Side-chain swaps in a nanobody against a plasmid maintenance system killer protein

The target was the plasmid maintenance system killer protein from Actinomycetes.

Target sequence: MAFELKFTREADAQVQALNTPAQQKKLRKVQRALARLELDPRYPSLHSHKYSSLSGSQGEEVWDSYVENHTPGAWRIFWHYGPGSNTITVVSITPHPN

Starting nanobody, numbered sequentially along the chain: DVQLVESGGGLVQAGGSLRLSCAASGFTFSEYTFYWGRQAPGKGREWVSGIEPDGGYTYYASSVKGRFTISRDNAKNTLYLQMNNLKPEDTALYYCATRNYLYPGSSGNKKYWGQGTQVTVSS

Structure prediction before any mutation:
């Protein structure tokens, strides 16, 4: 099931910040993960799961999806469903905080 | 200027086949994920299939899985949708789409889509 992605200002800024020569490989991985998330949040390599340490601005349940292989400091996409029935809000795209 | 032009639609009997094409220009086709979507009368838009630029993942809605095949020819800047065993419920306007996640402005991305090609499946 495909969704419409919306980005918080923070998430948008995080994607734009990767557009440097030194970070092109990471940017490509992030773009690929975002495309997968838009197509299907259950896409296997995303390993999407709930992330209880964070909530959306209106209390939405936040999910954590992989940008890259599970390693310490691996980058993740934090997102929630909504607003609306076919939208996903990307909250942040960062190395995993834990 | 980005342009997406769909073709290959038409009227077909149930059980028949059609192949849709989407010609792309005005950007580097090989770097983008592409999608087919459709909109039936009185219904909202539905994503049908998607394909990644590097030949990795293809996605299919459950309603078309096993009957439709998405493909791309990066040398020709063309996206395809092979539709087999068509059913009346596949009747819709079919359009191709892509998204640029780095476009500055509203939410840091911009979507592009074509005008669509009509597919009508009679019983």
């Amino acid at each position: 099931m495909a969704f419409e992605l919306k980005f918080t200002r923070e998430a948008d800024a995080q994607v734009q910040a990767l557009n440097t020569p030194a970070q092109q490989k990471k940017l490509r991985k992030v773009q690929r993960a975002l495309a997968r998330l838009e197509l299907d949040p259950r896409y296997p390599s995303l390993h999407s799961h709930k992330y209880s340490s964070l909530s959306g601005s209106q209390g939405e349940e936040v999910w954590d999806s992989y940008v890259e292989n599970h390693t310490p400091g691996a980058w993740r996409i934090f997102w929630h469903y909504g607003p609306g029935s076919n939208t996903i809000t990307v909250v942040s795209i960062t190395p995993h905080p834990n | 200027d980005v342009q997406l032009v769909e073709s290959g639609g038409g009227l077909v009997q149930a059980g028949g086949s059609l192949r849709l094409s989407c010609a792309a220009s005005g950007f580097t086709f090989s770097e983008y994920t592409f999608y087919w979507g459709r909109q039936a009368p009185g219904k909202g838009r539905e994503w049908v299939s998607g394909i990644e630029p590097d030949g990795g993942y293809t996605y299919y809605a459950s309603s078309v899985k096993g009957r439709f095949t998405i493909s791309r020819d990066n040398a020709k800047n063309t996206l395809y949708l092979q539709m087999n065993n068509l059913k009346p419920e596949d009747t819709a306007l079919y359009y191709c789409a892509t998204r640029n996640y780095l476009y500055p402005g509203s939410s840091g991305n911009k979507k592009y889509w074509g005008q669509g090609t009509q597919v009508t499946v009679s019983s």

All structures and outcomes described here were computed, and none was checked by experiment.

Variant 1. D54P and Y59N changed CDR2 of the starting nanobody, which had no reliable placement on the target and so no contacts to assign. Predicted affinity stayed about the same. The variant could not be placed with confidence either, and neither swap was kept.

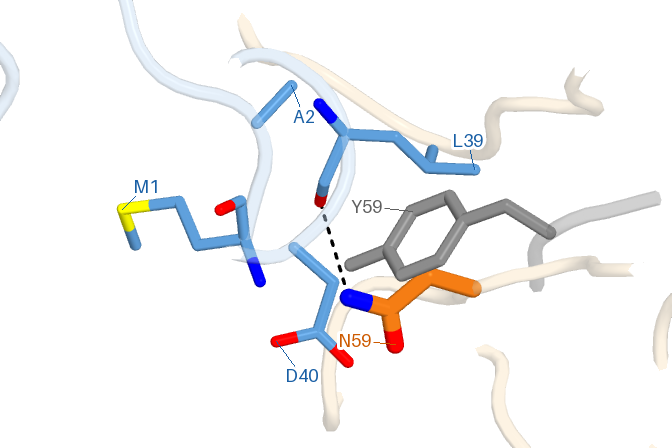
The Y59N swap near target Met1, Ala2, Leu39 and Asp40, with the old side chain gray, the new one orange and target residues blue. In every panel, a dashed line is a polar contact in that particular model; the text follows the consensus of the predictions, so the two can differ.

Variant 2. Y101F removed the hydroxyl from a CDR3 tyrosine that likewise had no defined partners. Predicted affinity rose, and this became the best design so far. Phe101 settled against target Leu5, Phe7, Leu34 and Ala35, where a strand meets a helix. That hydrophobic patch probably preferred a plain ring because burying a hydroxyl means stripping away its water.

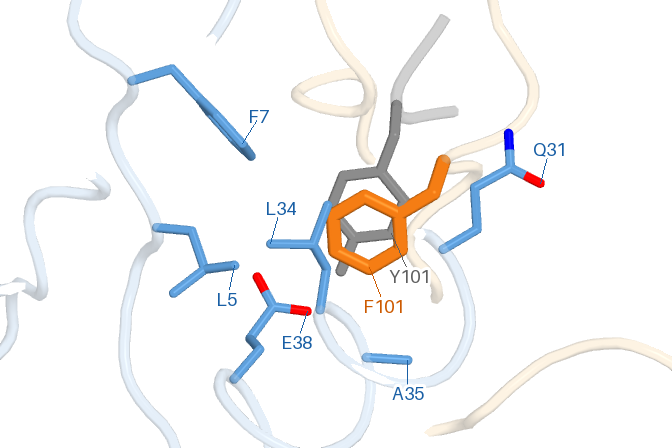
The Y101F swap among target Leu5, Phe7, Leu34 and Ala35.

Variant 3. P104L and G105L replaced two CDR3 residues that made no consistent contact with the target. The calculation favored the pair, and both were carried forward. Leu104 lay against target Phe7, Asp12 and Val15, with a backbone hydrogen bond to Asp12, while Leu105 covered Phe7, Thr8, Arg9 and Asp12. The nanobody's Tyr103 also reached target Gln16. Together the leucines seem to have extended the buried surface around Phe7, although their shares could not be separated.

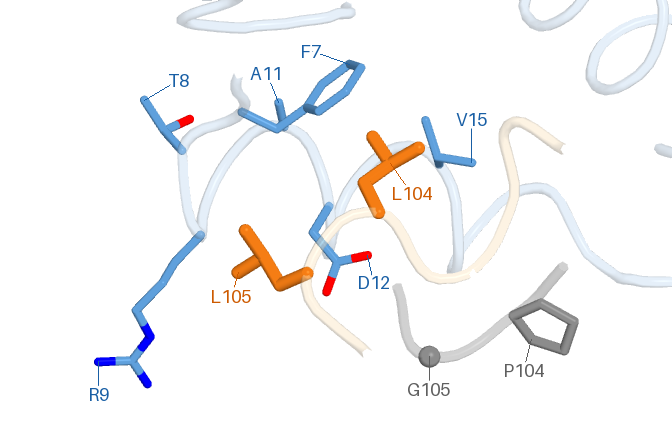
P104L and G105L beside target Phe7, Arg9, Asp12 and Val15, with the old nanobody laid onto the new pose.

Variant 4. L104I and K111I altered the CDR3 leucine on target Phe7, Asp12 and Val15, and a lysine in the same loop that formed a salt bridge with target Glu38. Predicted affinity hardly moved, and the swaps were set aside. Ile104 retained Phe7 and Val15 but released Asp12, Ile111 found no lasting partner, and the nanobody's Leu105 slipped off target Phe7 and Thr8. The contacts did not explain why these losses cost so little.

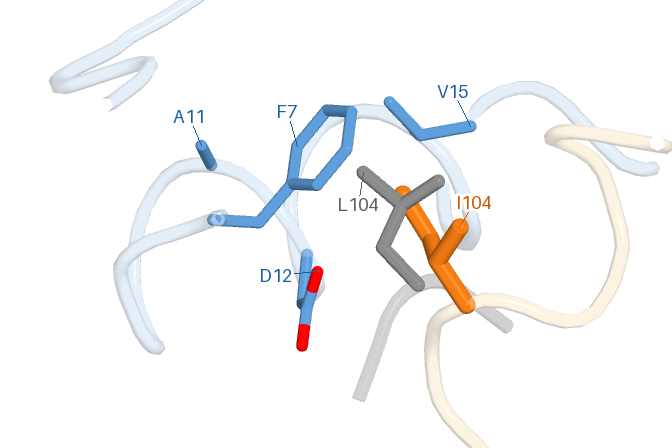
The L104I swap next to target Phe7, Asp12 and Val15.

Variant 5. E52D shortened a CDR2 glutamate that formed salt bridges with target Arg32 and Arg36 and a hydrogen bond with Tyr43, while L102I reshaped a CDR3 leucine resting on target Asn19 and Leu27. Predicted affinity rose, and both swaps joined the best design so far. Asp52 only grazed Arg32, and Ile102 made a backbone hydrogen bond to target Gln16. Elsewhere, the nanobody's Tyr57 and Tyr59 met Arg32, and its framework Arg45 bonded backbone to backbone with target Ala2. The gain may have come from this wider adjustment.

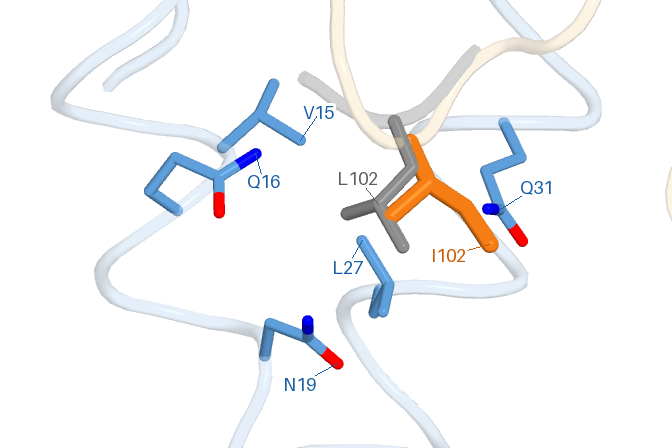
The L102I swap near target Gln16, Asn19 and Leu27.

Variant 6. N100D put a negative charge at a CDR3 position with no regular target partner. Predicted affinity fell, so the asparagine stayed. Asp100 made no steady contact either, but other contacts were traded, and framework Trp47 lost target Leu39. The effect was presumably indirect, perhaps through the shape of the loop beside Phe101.

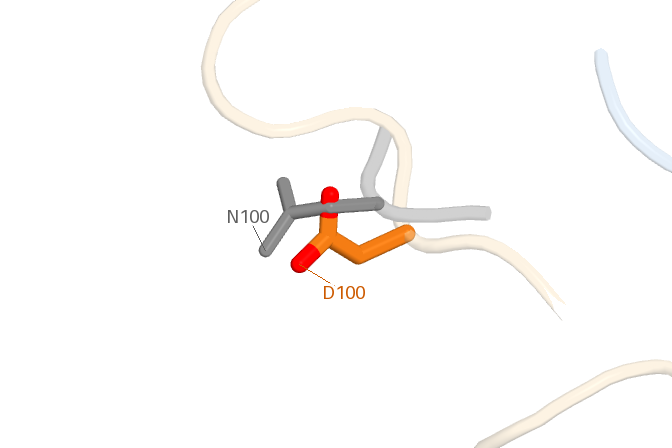
The N100D swap, with no target residue close enough to draw.

Variant 7. F34M changed a CDR1 residue with no persistent target contact, and K111Y replaced the lysine paired with target Glu38. The combination was disfavored by the calculation and dropped. Tyr111 leaned on Glu38 and hydrogen-bonded to it, while Met34 gained no partner. Position 34 usually points into a nanobody's core, so the methionine may have altered the support for the loops, but neither swap was tested alone.

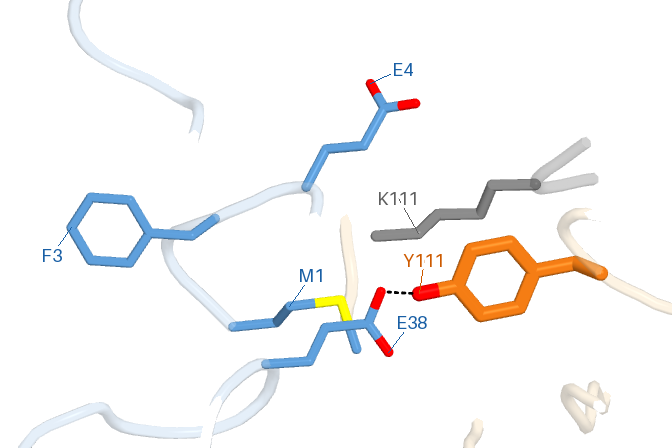
The K111Y swap near target Met1, Glu4 and Glu38.

Variant 8. F101Y and L104P restored two starting residues, at sites where Phe101 touched target Leu5, Phe7, Gln31, Leu34 and Ala35, and Leu104 touched Phe7, Asp12 and Val15. Predicted affinity fell sharply, and neither was retained. In a shifted pose, Tyr101 gained a hydrogen bond to target Glu38 but lost Ala35, and Pro104 lost Val15 and the backbone bond to Asp12. Proline has no amide hydrogen to donate and restricts the backbone, which may have contributed.

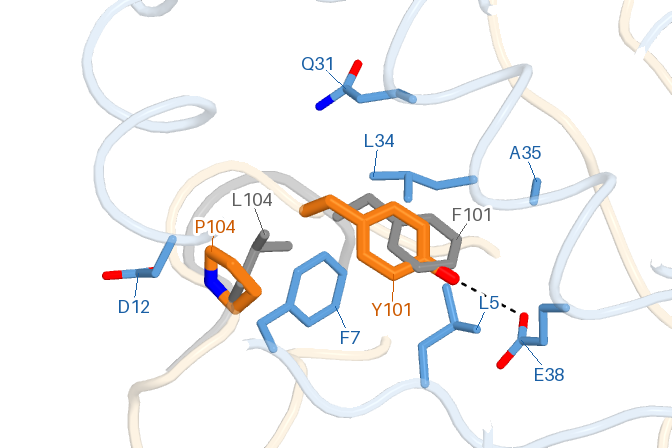
F101Y and L104P with target Leu5, Phe7, Asp12, Ala35 and Glu38.

Variant 9. Y57L replaced a CDR2 tyrosine lying on target Arg32, and L104V shortened the leucine on target Phe7, Asp12 and Val15. The calculation showed no clear preference, leaving the best design so far in place. The pose moved, and Leu57 met target Arg36, Leu39, Asp40 and Tyr43. Val104 kept Phe7 and the backbone bond to Asp12 but no longer reached Val15. Gains in CDR2 may have offset losses in CDR3.

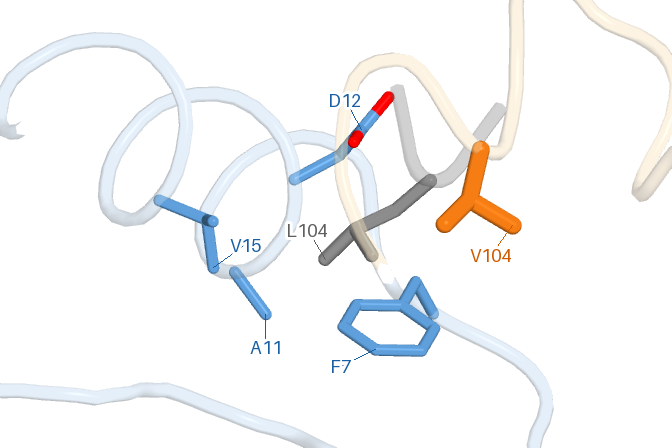
The L104V swap beside target Phe7, Asp12 and Val15.

Variant 10. L105F put an aromatic ring in place of the leucine on target Phe7, Arg9 and Asp12. It was strongly disfavored by the calculation and discarded. Phe105 held Arg9 and Asp12, adding a backbone hydrogen bond to the latter, but lost Phe7 as the pose shifted. The larger, rigid ring probably could not fit where leucine had.

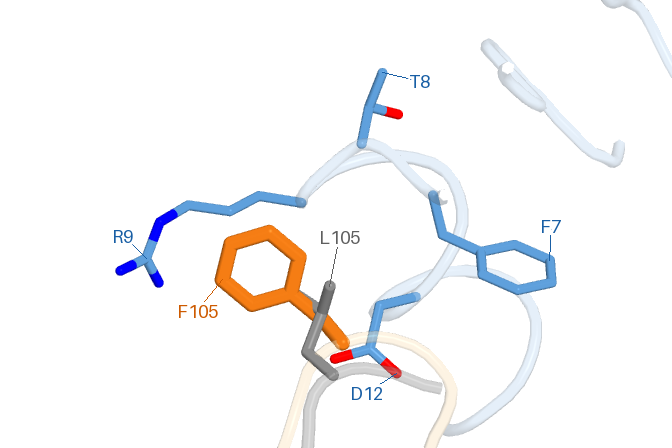
The L105F swap against target Phe7, Thr8, Arg9 and Asp12.

Variant 11. T58Y and Y59H changed neighbors in CDR2, where Thr58 just brushed target Tyr43 and Tyr59 lay across Arg32, Ala35, Arg36 and Tyr43. Predicted affinity fell steeply, and both swaps were left behind. The nanobody could no longer be placed reliably, so there were no new contacts to read. Losing the broad packing of Tyr59, adding bulk beside it, or both could have been responsible.

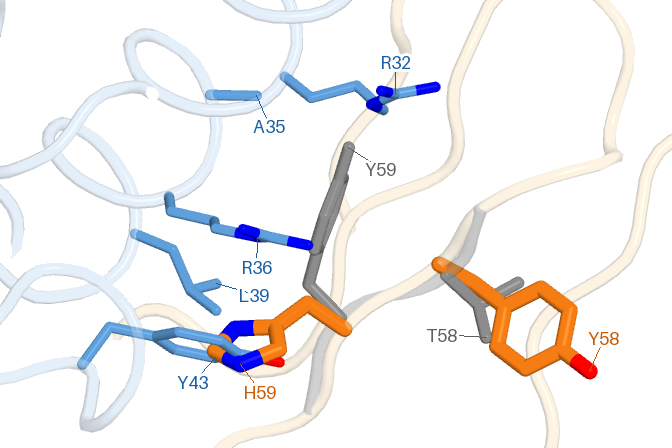
T58Y and Y59H laid onto the earlier design's pose, near target Arg32, Arg36 and Tyr43.

Variant 12. G50L added a side chain to a CDR2 glycine at the edge of target Leu39, and L105H replaced the leucine on target Phe7, Arg9 and Asp12. The calculation disfavored this variant, and it was not kept. Leu50 contacted target Ala35 and Leu39, while the nanobody's Tyr59 lost Arg32 and Ala35. His105 exchanged packing against Phe7 for a hydrogen bond to its backbone. Crowding in CDR2 and poorer hydrophobic cover in CDR3 were both plausible causes.

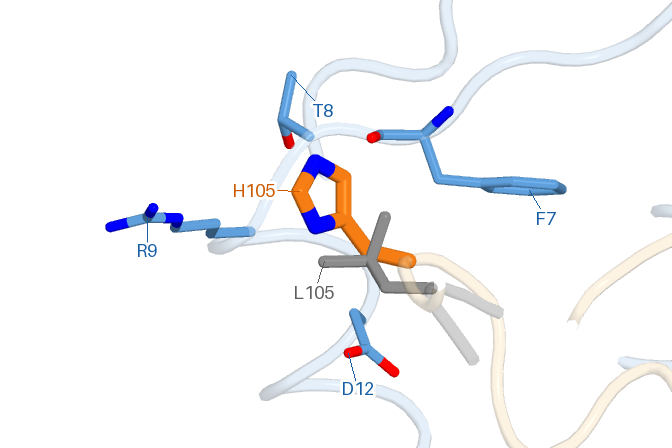
The L105H swap near target Phe7, Arg9 and Asp12.

Variant 13. P53A replaced a CDR2 proline that had no stable target contact, and K111Y again removed the lysine bridging to target Glu38. Predicted affinity rose, and both were carried forward. Ala53 had no partner either, while Tyr111 touched target Met1 and Glu38 and hydrogen-bonded to the latter. The pose shifted, bringing the nanobody's Tyr35 and Trp47 onto Met1 and its Asp52 into a hydrogen bond with target Tyr43. Given variant 7, the accompanying swap seemed to matter, and alanine may have let CDR2 relax.

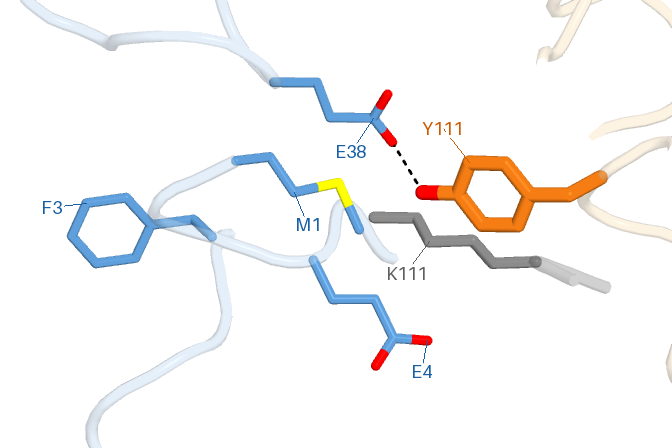
The K111Y swap with target Met1, Phe3, Glu4 and Glu38.

Variant 14. Y35K replaced a CDR1 tyrosine that touched target Met1 and hydrogen-bonded to Glu38, and L105Y replaced the leucine on target Phe7, Arg9 and Asp12. Predicted affinity fell, and neither swap survived. Lys35 formed a salt bridge with Glu38 and bonded to the backbone of target Phe3, but both it and framework Trp47 were off Met1. Tyr105, like the other rings tried there, did not pack against Phe7. The new polar bonds apparently failed to repay the lost packing.

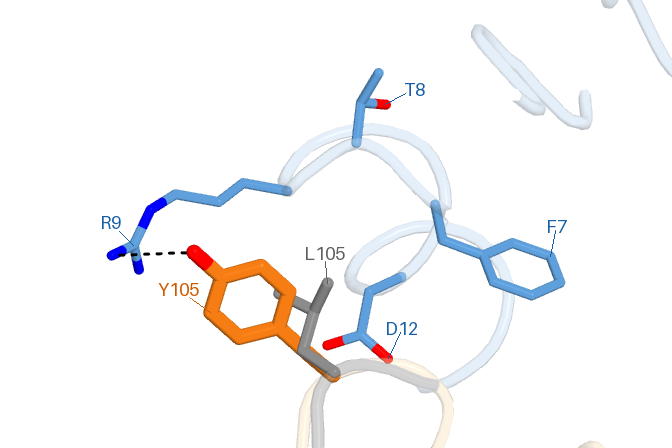
The L105Y swap beside target Phe7, Arg9 and Asp12.

Variant 15. G50S enlarged the glycine skimming target Leu39, and Y59A truncated a tyrosine that now rested on target Met1 and Ala2 and bonded to the Met1 backbone. The calculation strongly disfavored the pair, which was dropped. Ser50 touched Leu39, but Ala59 held nothing steadily, and the nanobody's Tyr35 and Phe101 lost their packing on target Glu38. Alanine probably left a gap, though serine may have shared the blame.

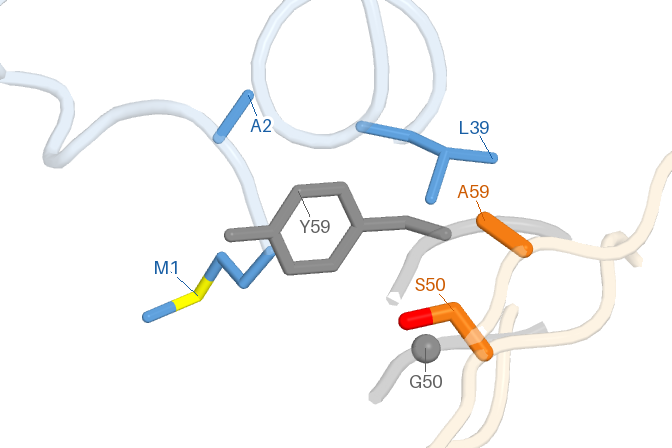
Y59A and G50S near target Met1, Ala2 and Leu39.

Variant 16. Y103R changed a CDR3 tyrosine in light contact with target Asp12 and Gln16, and L104Y enlarged the leucine on target Phe7, Asp12 and Val15. There was a large fall in predicted affinity, and the best design so far stood. Neither new residue kept a consistent hold on the target. Tyrosine was probably too bulky for a site that had accepted leucine, isoleucine and valine, although the arginine's part was not isolated.

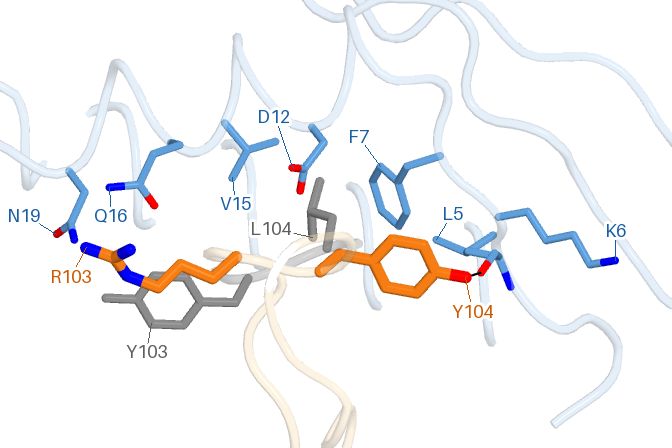
Y103R and L104Y with target Phe7, Asp12, Val15 and Gln16.

Variant 17. Y59V put a small, branched side chain in place of the CDR2 tyrosine on target Met1 and Ala2. Predicted affinity rose, and the swap was kept. Val59 gave up Ala2 and the hydrogen bond to Met1 but packed against both Met1 and target Leu39, and the nanobody's Arg99 gained a bond to the backbone of target Leu5. Valine seemed to fit these hydrophobic neighbors more closely than tyrosine while offering bulk that alanine lacked.

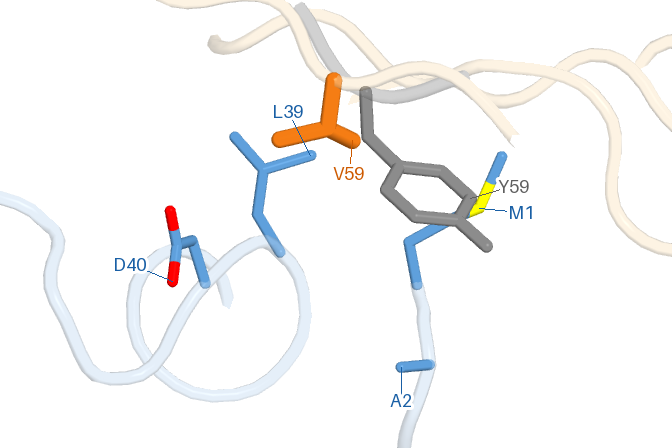
The Y59V swap among target Met1, Ala2, Leu39 and Asp40.

Variant 17 was the best design overall, with a confidently modelled interface and predicted affinity far above that of the start. It carried E52D, P53A, Y59V, Y101F, L102I, P104L, G105L and K111Y.

Final sequence: DVQLVESGGGLVQAGGSLRLSCAASGFTFSEYTFYWGRQAPGKGREWVSGIDADGGYTVYASSVKGRFTISRDNAKNTLYLQMNNLKPEDTALYYCATRNFIYLLSSGNKYYWGQGTQVTVSS

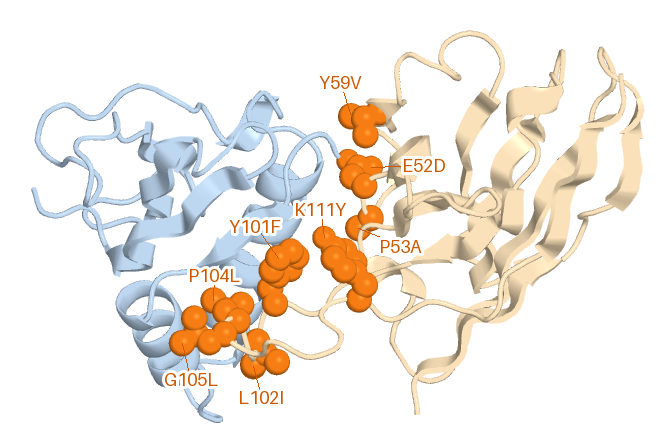
The whole final complex, with the target pale blue, the nanobody pale orange and the side chains that differ from the start as orange spheres.

Above all, the predictions favored hydrophobic CDR3 side chains around target Phe7: a phenylalanine at 101 reaching Leu5, Leu34 and Ala35, and leucines at 104 and 105 beside Asp12. Isoleucine and valine appeared tolerable at 104. In the final pose, a second patch at target Met1 and Leu39 suited a compact valine at nanobody position 59. Polar contacts completed the modelled interface, with the nanobody's Tyr35, Arg99 and Tyr111 converging on target Glu38, and its Asp52 and Tyr57 bonding to target Tyr43 and Asp40, respectively.

The calculations disfavored phenylalanine at 105 and aspartate at 100. Less directly, because they came in pairs, they also argued against other rings at 105, proline or tyrosine at 104, and alanine or histidine at 59. Added hydrogen bonds and salt bridges were a poor guide to predicted affinity, especially when they came at the expense of hydrophobic fit.